Fitting a nanobody to ribosomal protein uL22

The surface this binder covers on its target, the bacterial large ribosomal subunit protein uL22, is one face of a helix, together with a strand beside it and the edge of another helix. The binder is a nanobody, a single antibody domain with the loops CDR1, CDR2 and CDR3 set on a framework. All structures and binding effects described here are computed, and none is measured.

Target sequence: MKAIANNIRISDKKLNVIAKIVRGMEAKKALDILRFMPNKGGFLMHKVLASAVANAIHNDMQELAGLTIGSVSVTKGIVYKRGNPISRGRSHPILKRTSNVTLELRVK

Starting binder: EVQLAESGGGLVEPGGSLRLSCAASGRISSIILMGWGRQAPGKQRELVATIADEDVQNYVDSVKGRFTISRDNAKNTVYLQMNSLKPEDTAVYYCNAFIRRPGGGLSSSWGQGTQVTVSS

Predicted complex (target, then binder):
Amino acid sequence: MKAIANNIRISDKKLNVIAKIVRGMEAKKALDILRFMPNKGGFLMHKVLASAVANAIHNDMQELAGLTIGSVSVTKGIVYKRGNPISRGRSHPILKRTSNVTLELRVK
Amino acid sequence: EVQLAESGGGLVEPGGSLRLSCAASGRISSIILMGWGRQAPGKQRELVATIADEDVQNYVDSVKGRFTISRDNAKNTVYLQMNSLKPEDTAVYYCNAFIRRPGGGLSSSWGQGTQVTVSS
Repeated sequence: MKAIANNIRISDKKLNVIAKIVRGMEAKKALDILRFMPNKGGFLMHKVLASAVANAIHNDMQELAGLTIGSVSVTKGIVYKRGNPISRGRSHPILKRTSNVTLELRVK
Repeated sequence: EVQLAESGGGLVEPGGSLRLSCAASGRISSIILMGWGRQAPGKQRELVATIADEDVQNYVDSVKGRFTISRDNAKNTVYLQMNSLKPEDTAVYYCNAFIRRPGGGLSSSWGQGTQVTVSS
């Protein structure tokens, strides 16, 4: 009962903050908390969690009320390097970090 | 309420390809993710591919590398590209929407289904 997102456009540091909040939490509660987070990490983690829940319900014959978040693994994804002007006549590399997430559900 | 309309099923030889389409209408803002389930004769329906975002796609192992789910947000349509089809892929394929309810909780909406037959 898991879902994966690869190379999502958020740093592993920002996403790990959210992972710590929801790790071990009841899936129903985590869905509500993540839905109302006013940041990109919350939005993306909500999508990953919803995907894992859908898989658990439909393929493993589970119910939402019986699910907890067992693990959330966040690793570094690919890094995009873009040259953007930061000051007149100069270009500084801007690193656009990505992360990989694996979220696994457990039965209570 | 969300309405789902599938198309693209049919007969194909082993090794062939099909592309399924599913158009969503109605309360589409309540959709968290969309996907494709399938039900073979005498088996339970299983969700084989889901898309929650362009970068959040998930597949069961039996279709990984052969099936690709994609989304056209302008048309509220998801697609399932099925390549290297096997007789084991023979099933009714159903579009699925995973929906956020206003009072909390989740529900699924399923389409009418489209038959895919891979003849040996």

Residues are numbered sequentially along each chain, without an antibody numbering scheme. Each trial alters the working design, meaning the best design so far, and is compared with it.

Trial 1. Binder L33, in CDR1, rests on target A50, S51 and A54, and binder D55, in CDR2, touches target I8. Do you think L33->M with D55->E pushes predicted affinity up or down? Result: Down, by a wide margin, and both are discarded. M33 keeps target A50 and S51 but loses A54, while E55 only grazes the strand and its surroundings. The longer, more flexible side chains may fit less snugly, though either could be responsible.

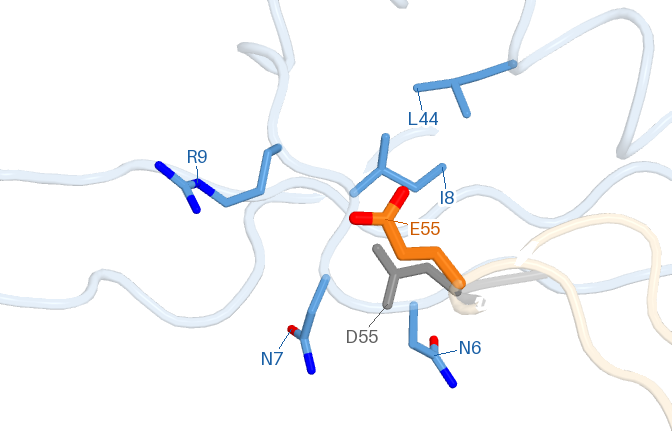
Binder D55->E near target N6, N7, I8, R9 and L44, with the old side chain gray, the new one orange and target residues blue. Here and below, any dashes link polar atoms that lie close in one sampled model; the discussion ignores those that don't recur across predictions.

Trial 2. Binder N58, in CDR2, lies against target A3 and hydrogen bonds to target S51 and the backbone of I4. Assume N58->V is introduced. Is binding predicted to drop? Result: Yes, steeply. V58 touches target A3 and S51, but its side chain cannot hydrogen bond, and binder V56 slips off target A5. The asparagine's amide probably helps fasten CDR2 to the strand, and it stays.

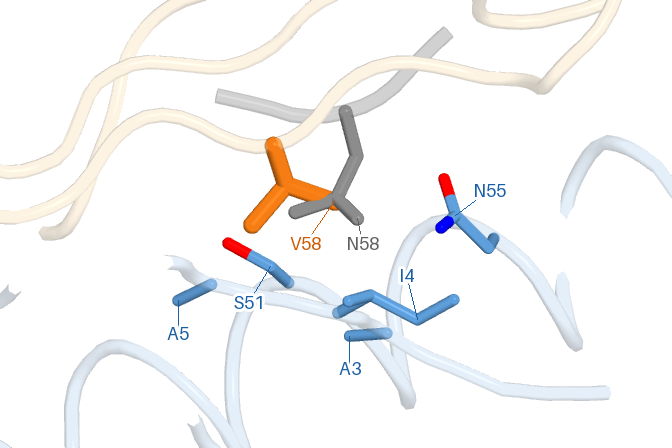
Binder N58->V with target A3, I4, A5, S51 and N55.

Trial 3. Binder D55 has only its contact with target I8. Would you expect D55->N to loosen the binder's hold? Result: No, the predicted hold tightens, and N55 enters the working design. It keeps target I8 and hydrogen bonds to the backbone of target N6, through both its side chain and its own backbone. Asparagine can donate a hydrogen bond where charged aspartate can only accept, which likely suits the exposed edge of a strand.

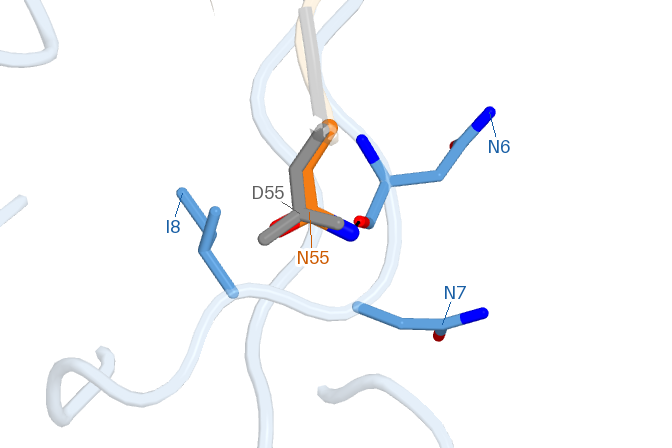
Binder D55->N beside target N6, N7 and I8.

Trial 4. Binder S108, in CDR3, hydrogen bonds to target H58. Can you tell whether S108->R improves predicted affinity? Result: No, predicted affinity drops sharply, so serine stays. R108 still bonds to target H58, but binder F98 loses target V53. The long, charged side chain may disturb the neighbouring packing while adding nothing new.

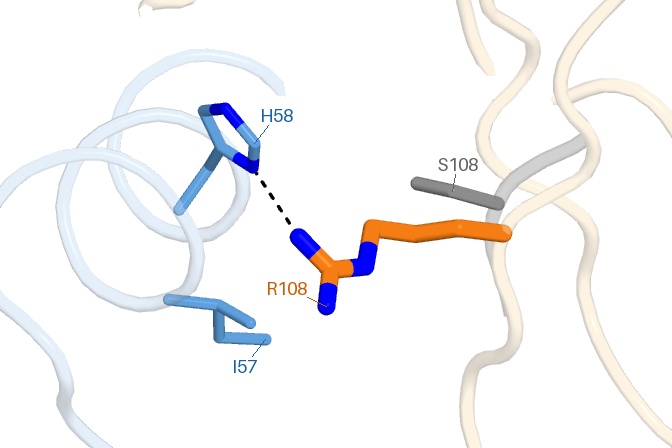
Binder S108->R near target I57 and H58.

Trial 5. Binder S108, bonded to target H58, can also be exchanged for an aromatic residue with a hydroxyl group. In your view, does S108->Y move predicted affinity up or down? Result: Far down, and it is set aside. The binder has no reliable modelled position on the target, so there are no new contacts to read. Together with the arginine result, this suggests there is little room here.

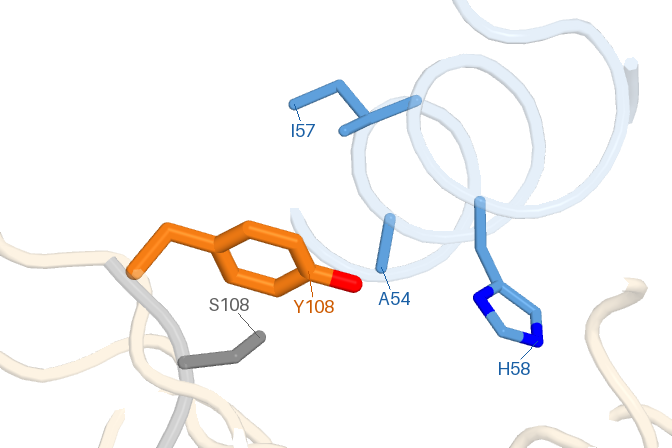
Binder S108->Y with target A54, I57 and H58.

Trial 6. Binder A52, in CDR2, sits against target K47. Suppose A52->S is made. Is binding predicted to fall? Result: Yes, it is predicted to fall a long way, and alanine remains. The complex cannot be modelled with confidence. One possibility is that the methyl group fills a tight spot against the lysine, where even an added hydroxyl is hard to accommodate.

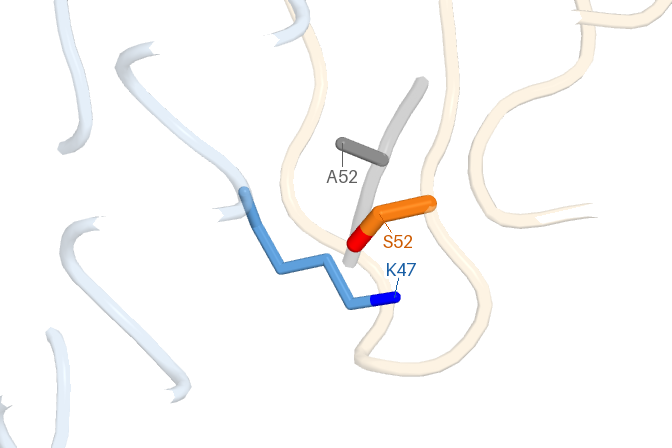
Binder A52->S next to target K47.

Trial 7. Binder I32, in CDR1, makes a backbone hydrogen bond with target K47, and binder L106, in CDR3, touches target L64. Would you expect I32->V with L106->I to weaken the hold? Result: Yes, the predicted hold is much weaker, and neither is kept. No dependable arrangement of the complex emerges. Both substitutions are chemically mild, and there are no contacts to show which does the harm or why.

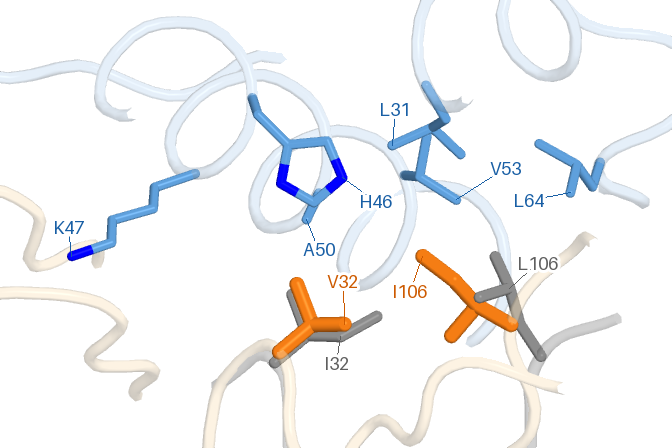
Binder I32->V and L106->I with target L31, H46, K47, A50, V53 and L64.

Trial 8. Binder L33 covers target A50, S51 and A54, all small residues on the helix face. Could you say whether L33->Y improves predicted affinity? Result: No, predicted affinity falls heavily, and leucine stays. The model leaves the binder's placement uncertain. A rigid ring is plausibly too bulky where the helix comes so close.

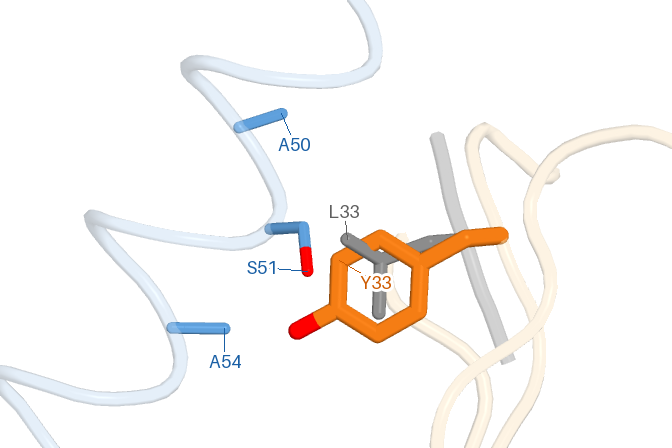
Binder L33->Y over target A50, S51 and A54.

Trial 9. Binder V56, in CDR2, touches target K47 and V48. Binder R100, in CDR3, forms a salt bridge with target D32 and a hydrogen bond with H46, but also lies against the positively charged R35. Which way do V56->I and R100->Y send predicted affinity? Result: Up, and both join the working design. I56 adds target A5 to its contacts. Y100 packs against target L31, R35 and H46 and hydrogen bonds to D32. Elsewhere, binder I32 and F98 gain packing, while binder T50 and N58 lose their bonds to target S51. Fuller packing and relief from charge repulsion are both plausible causes, and the trial cannot separate them.

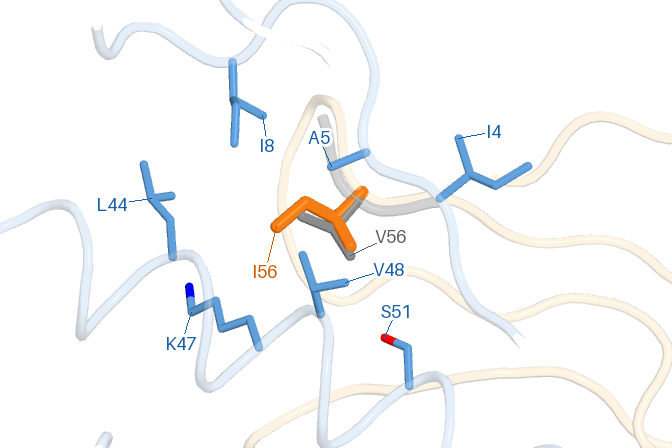
Binder V56->I among target I4, A5, I8, L44, K47, V48 and S51.

Trial 10. In the working design, binder L106 now rests on target V53 and A54. Assume L106->M is introduced. Is binding predicted to drop? Result: No, it is predicted to stay about level, so leucine is retained. M106 keeps those contacts and reaches target L31 and A50, and binder Y100 gains a bond to the backbone of target L31. The wider reach brings no clear benefit, perhaps because a flexible methionine costs more to hold still.

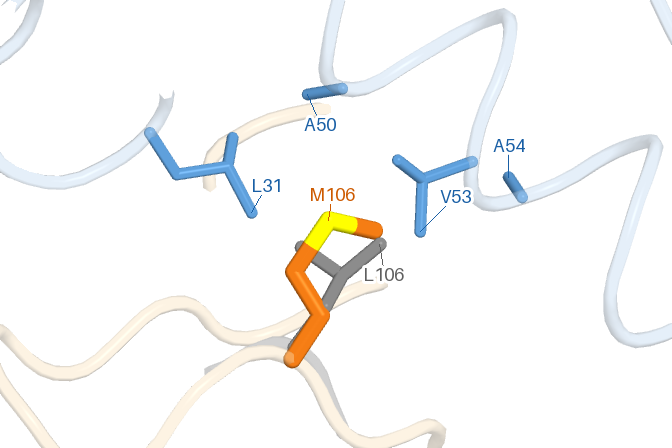
Binder L106->M with target L31, A50, V53 and A54.

Trial 11. Binder L106 lies on target V53 and A54, while binder S108 now only brushes target H58. Would you expect L106->F with S108->R to loosen the hold? Result: Yes, the predicted hold loosens greatly, and both are dropped. F106 trades target A54 for I57, and R108 hydrogen bonds to target H58. The binder's framework gains contacts with that histidine, but binder F98 leaves it, and binder D53 loses a salt bridge to target K47. R108 has already fared badly alone, so the phenylalanine need not be to blame.

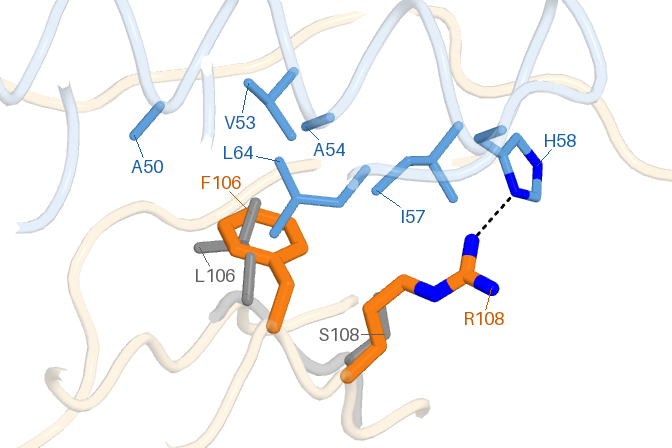
Binder L106->F and S108->R with target A50, V53, A54, I57, H58 and L64.

Trial 12. Binder L33 currently touches target A50 and S51. Does L33->D improve predicted affinity, in your judgement? Result: No, predicted affinity is far lower, and leucine stays. D33 hydrogen bonds to target S51, as do binder T50 and N58 once more, but it gives up target A50, and CDR3 loses packing on target F36, H46 and H58. The new bonds probably cannot repay the cost of burying a charge where a compact nonpolar side chain fits.

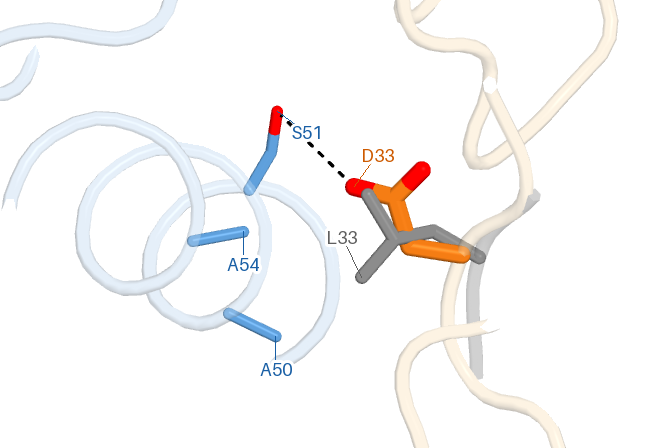
Binder L33->D facing target A50, S51 and A54.

Trial 13. Binder F98, in CDR3, lies against target A54 and H58. What is your opinion of F98->Y: does predicted affinity go up or down? Result: Neither, it seems, and phenylalanine is retained. Y98 keeps the packing and adds a hydrogen bond to target H58, while binder L33 loses target A50 and binder L106 loses target A54. These changes may roughly cancel, with the shared ring doing most of the work.

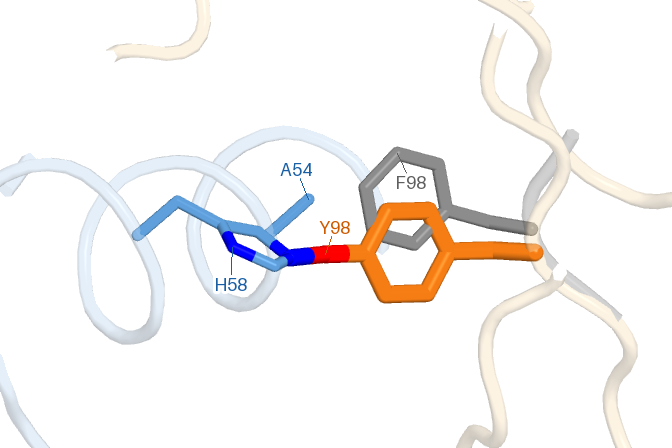
Binder F98->Y beside target A54 and H58.

Trial 14. Binder N55 hydrogen bonds to the backbone of target N6 and N7. Binder Y100 packs against target L31, R35 and H46 and bonds to D32. Suppose N55->L and Y100->W are made together. Is binding predicted to decline? Result: Yes, a decline is predicted, and neither is adopted. L55 touches target I8 and keeps the backbone link to N6, but has no side-chain hydrogen bonds. W100 covers much the same patch as tyrosine without bonding to target D32. Lost polar contacts at either position could explain the drop.

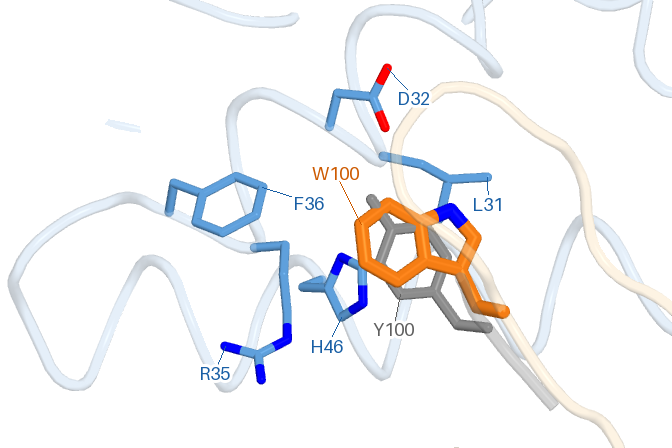
Binder Y100->W with target L31, D32, R35, F36 and H46.

Trial 15. Binder I56 nestles between strand and helix, touching target A5, K47 and V48. Would you expect I56->Y to slacken the hold? Result: Yes, the predicted hold is far looser, so isoleucine remains. The binder cannot be placed with any assurance. A groove that accepts valine or isoleucine is probably too narrow for tyrosine.

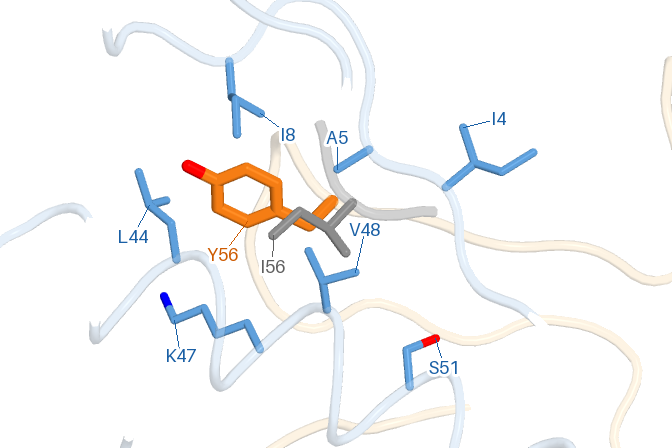
Binder I56->Y among target I4, A5, I8, L44, K47, V48 and S51.

Trial 16. Binder T50, in CDR2, makes only glancing contact with target N55, while binder I56 sits on target A5, K47 and V48. Can you tell whether T50->S with I56->T improves predicted affinity? Result: No, predicted affinity drops a great deal, and both are discarded. S50 remains at the fringe of target S51 and N55. T56 keeps target A5 and V48 but loses K47, and CDR3's packing shifts. A smaller, polar residue may suit this mostly nonpolar groove poorly, although S50 could contribute too.

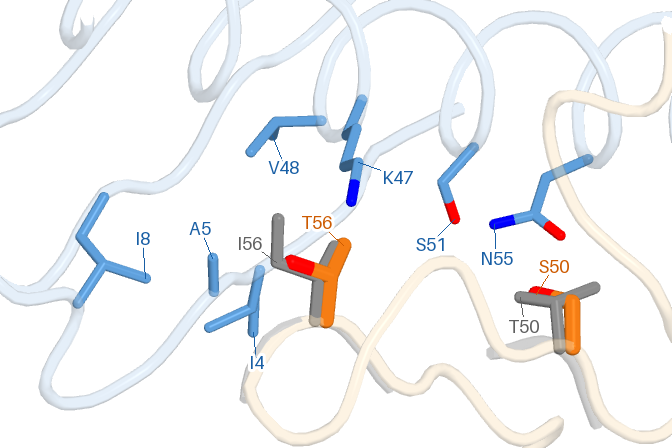
Binder T50->S and I56->T with target I4, A5, I8, K47, V48, S51 and N55.

Trial 17. Binder I32 now packs against target H46, K47 and A50. Do you think I32->S pushes predicted affinity up or down? Result: Down, and isoleucine stays. S32 hydrogen bonds to target H46 and makes a backbone bond with K47, but the packing is gone. In CDR2, bonds to target S51 return, while binder D53 loses its salt bridge to target K47 and binder N55 its side-chain bond to target N6. Nonpolar bulk here seems to be worth more than the added polar contacts.

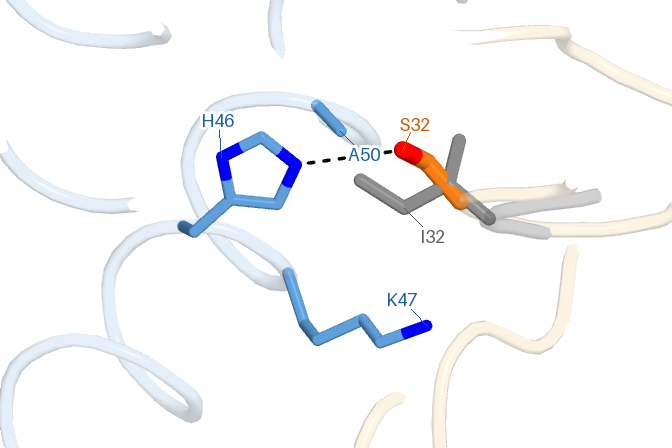
Binder I32->S near target H46, K47 and A50.

Trial 18. Binder A52 still abuts target K47. Assume A52->N is introduced. Is binding predicted to drop? Result: Yes, markedly, and alanine is kept. As with serine, the model gives no trustworthy complex. Both replacements are larger and more polar than alanine, so either crowding or a buried polar group could be the cause.

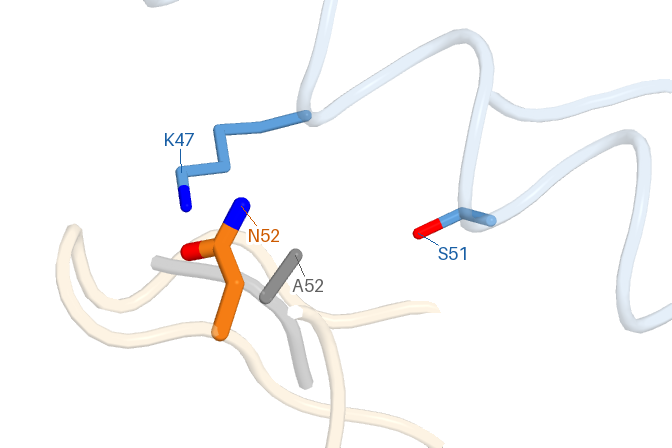
Binder A52->N with target K47 and S51.

Trial 19. Binder P102, in CDR3, rests on target F36. Would you expect P102->R to loosen the hold? Result: No, the predicted hold tightens, and R102 enters the working design. The arginine itself makes no lasting contact with the target. Binder F98 regains target V53 and I57, and binder I32 recovers its backbone bond to target K47 while losing H46 and A50. The salt bridge from binder D53 also disappears. Removing proline may let the loop settle differently, but the contacts do not clearly explain the gain.

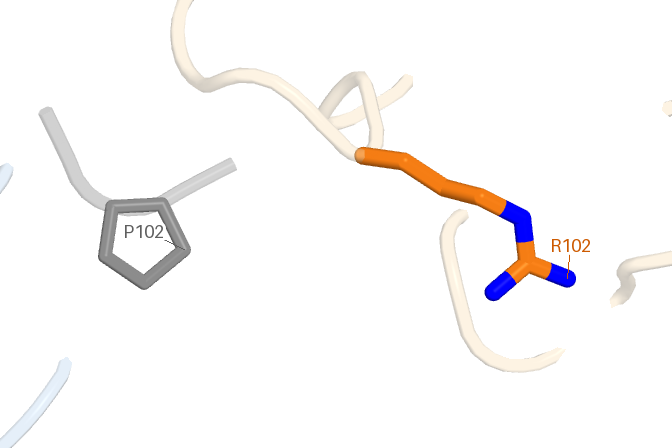
Binder P102->R, with the old binder laid onto the new pose and no target residue close enough to be drawn.

The best design overall carries D55->N, V56->I, R100->Y and P102->R. It is predicted to bind far better than the starting binder, and its interface is modelled with confidence.

Final binder: EVQLAESGGGLVEPGGSLRLSCAASGRISSIILMGWGRQAPGKQRELVATIADENIQNYVDSVKGRFTISRDNAKNTVYLQMNSLKPEDTAVYYCNAFIYRRGGGLSSSWGQGTQVTVSS

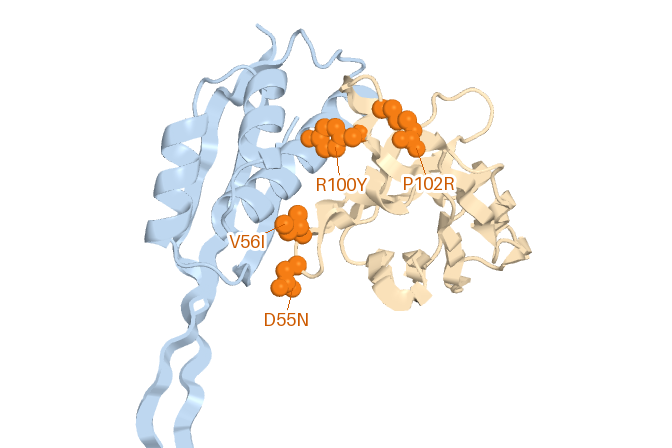
The whole final complex, with the target pale blue, the binder pale orange and the side chains that differ from the start as orange spheres.

On the target's main helix, the predictions favor close, largely nonpolar cover: leucine at binder 33 over target A50 and S51, alanine at binder 52 against target K47, and isoleucine at binder 32. A ring at binder 98 covers target V53, A54 and I57, with phenylalanine and tyrosine doing about equally well, as do leucine and methionine at binder 106. Target H58 is met by the small S108 and by the framework's L47 and W110, which no trial alters.

Along the strand, the predictions favor asparagine at binder 58, bonded to the backbone of target I4, and a branched nonpolar residue at binder 56, against target A5, I8 and V48. They also favor asparagine over aspartate at binder 55, although its bonds are not evident in the final model. Tyrosine at binder 100 suits target R35 and H46, with the caution that it arrives together with I56. Arginine is preferred to proline at binder 102, apparently for an indirect reason.

The predictions argue against tyrosine at binder 33 or 56, large side chains at 108, larger polar ones at 52, a charge at 33 and the loss of the amide at 58. They also give little reward for a new hydrogen bond that comes at the expense of packing on the helix.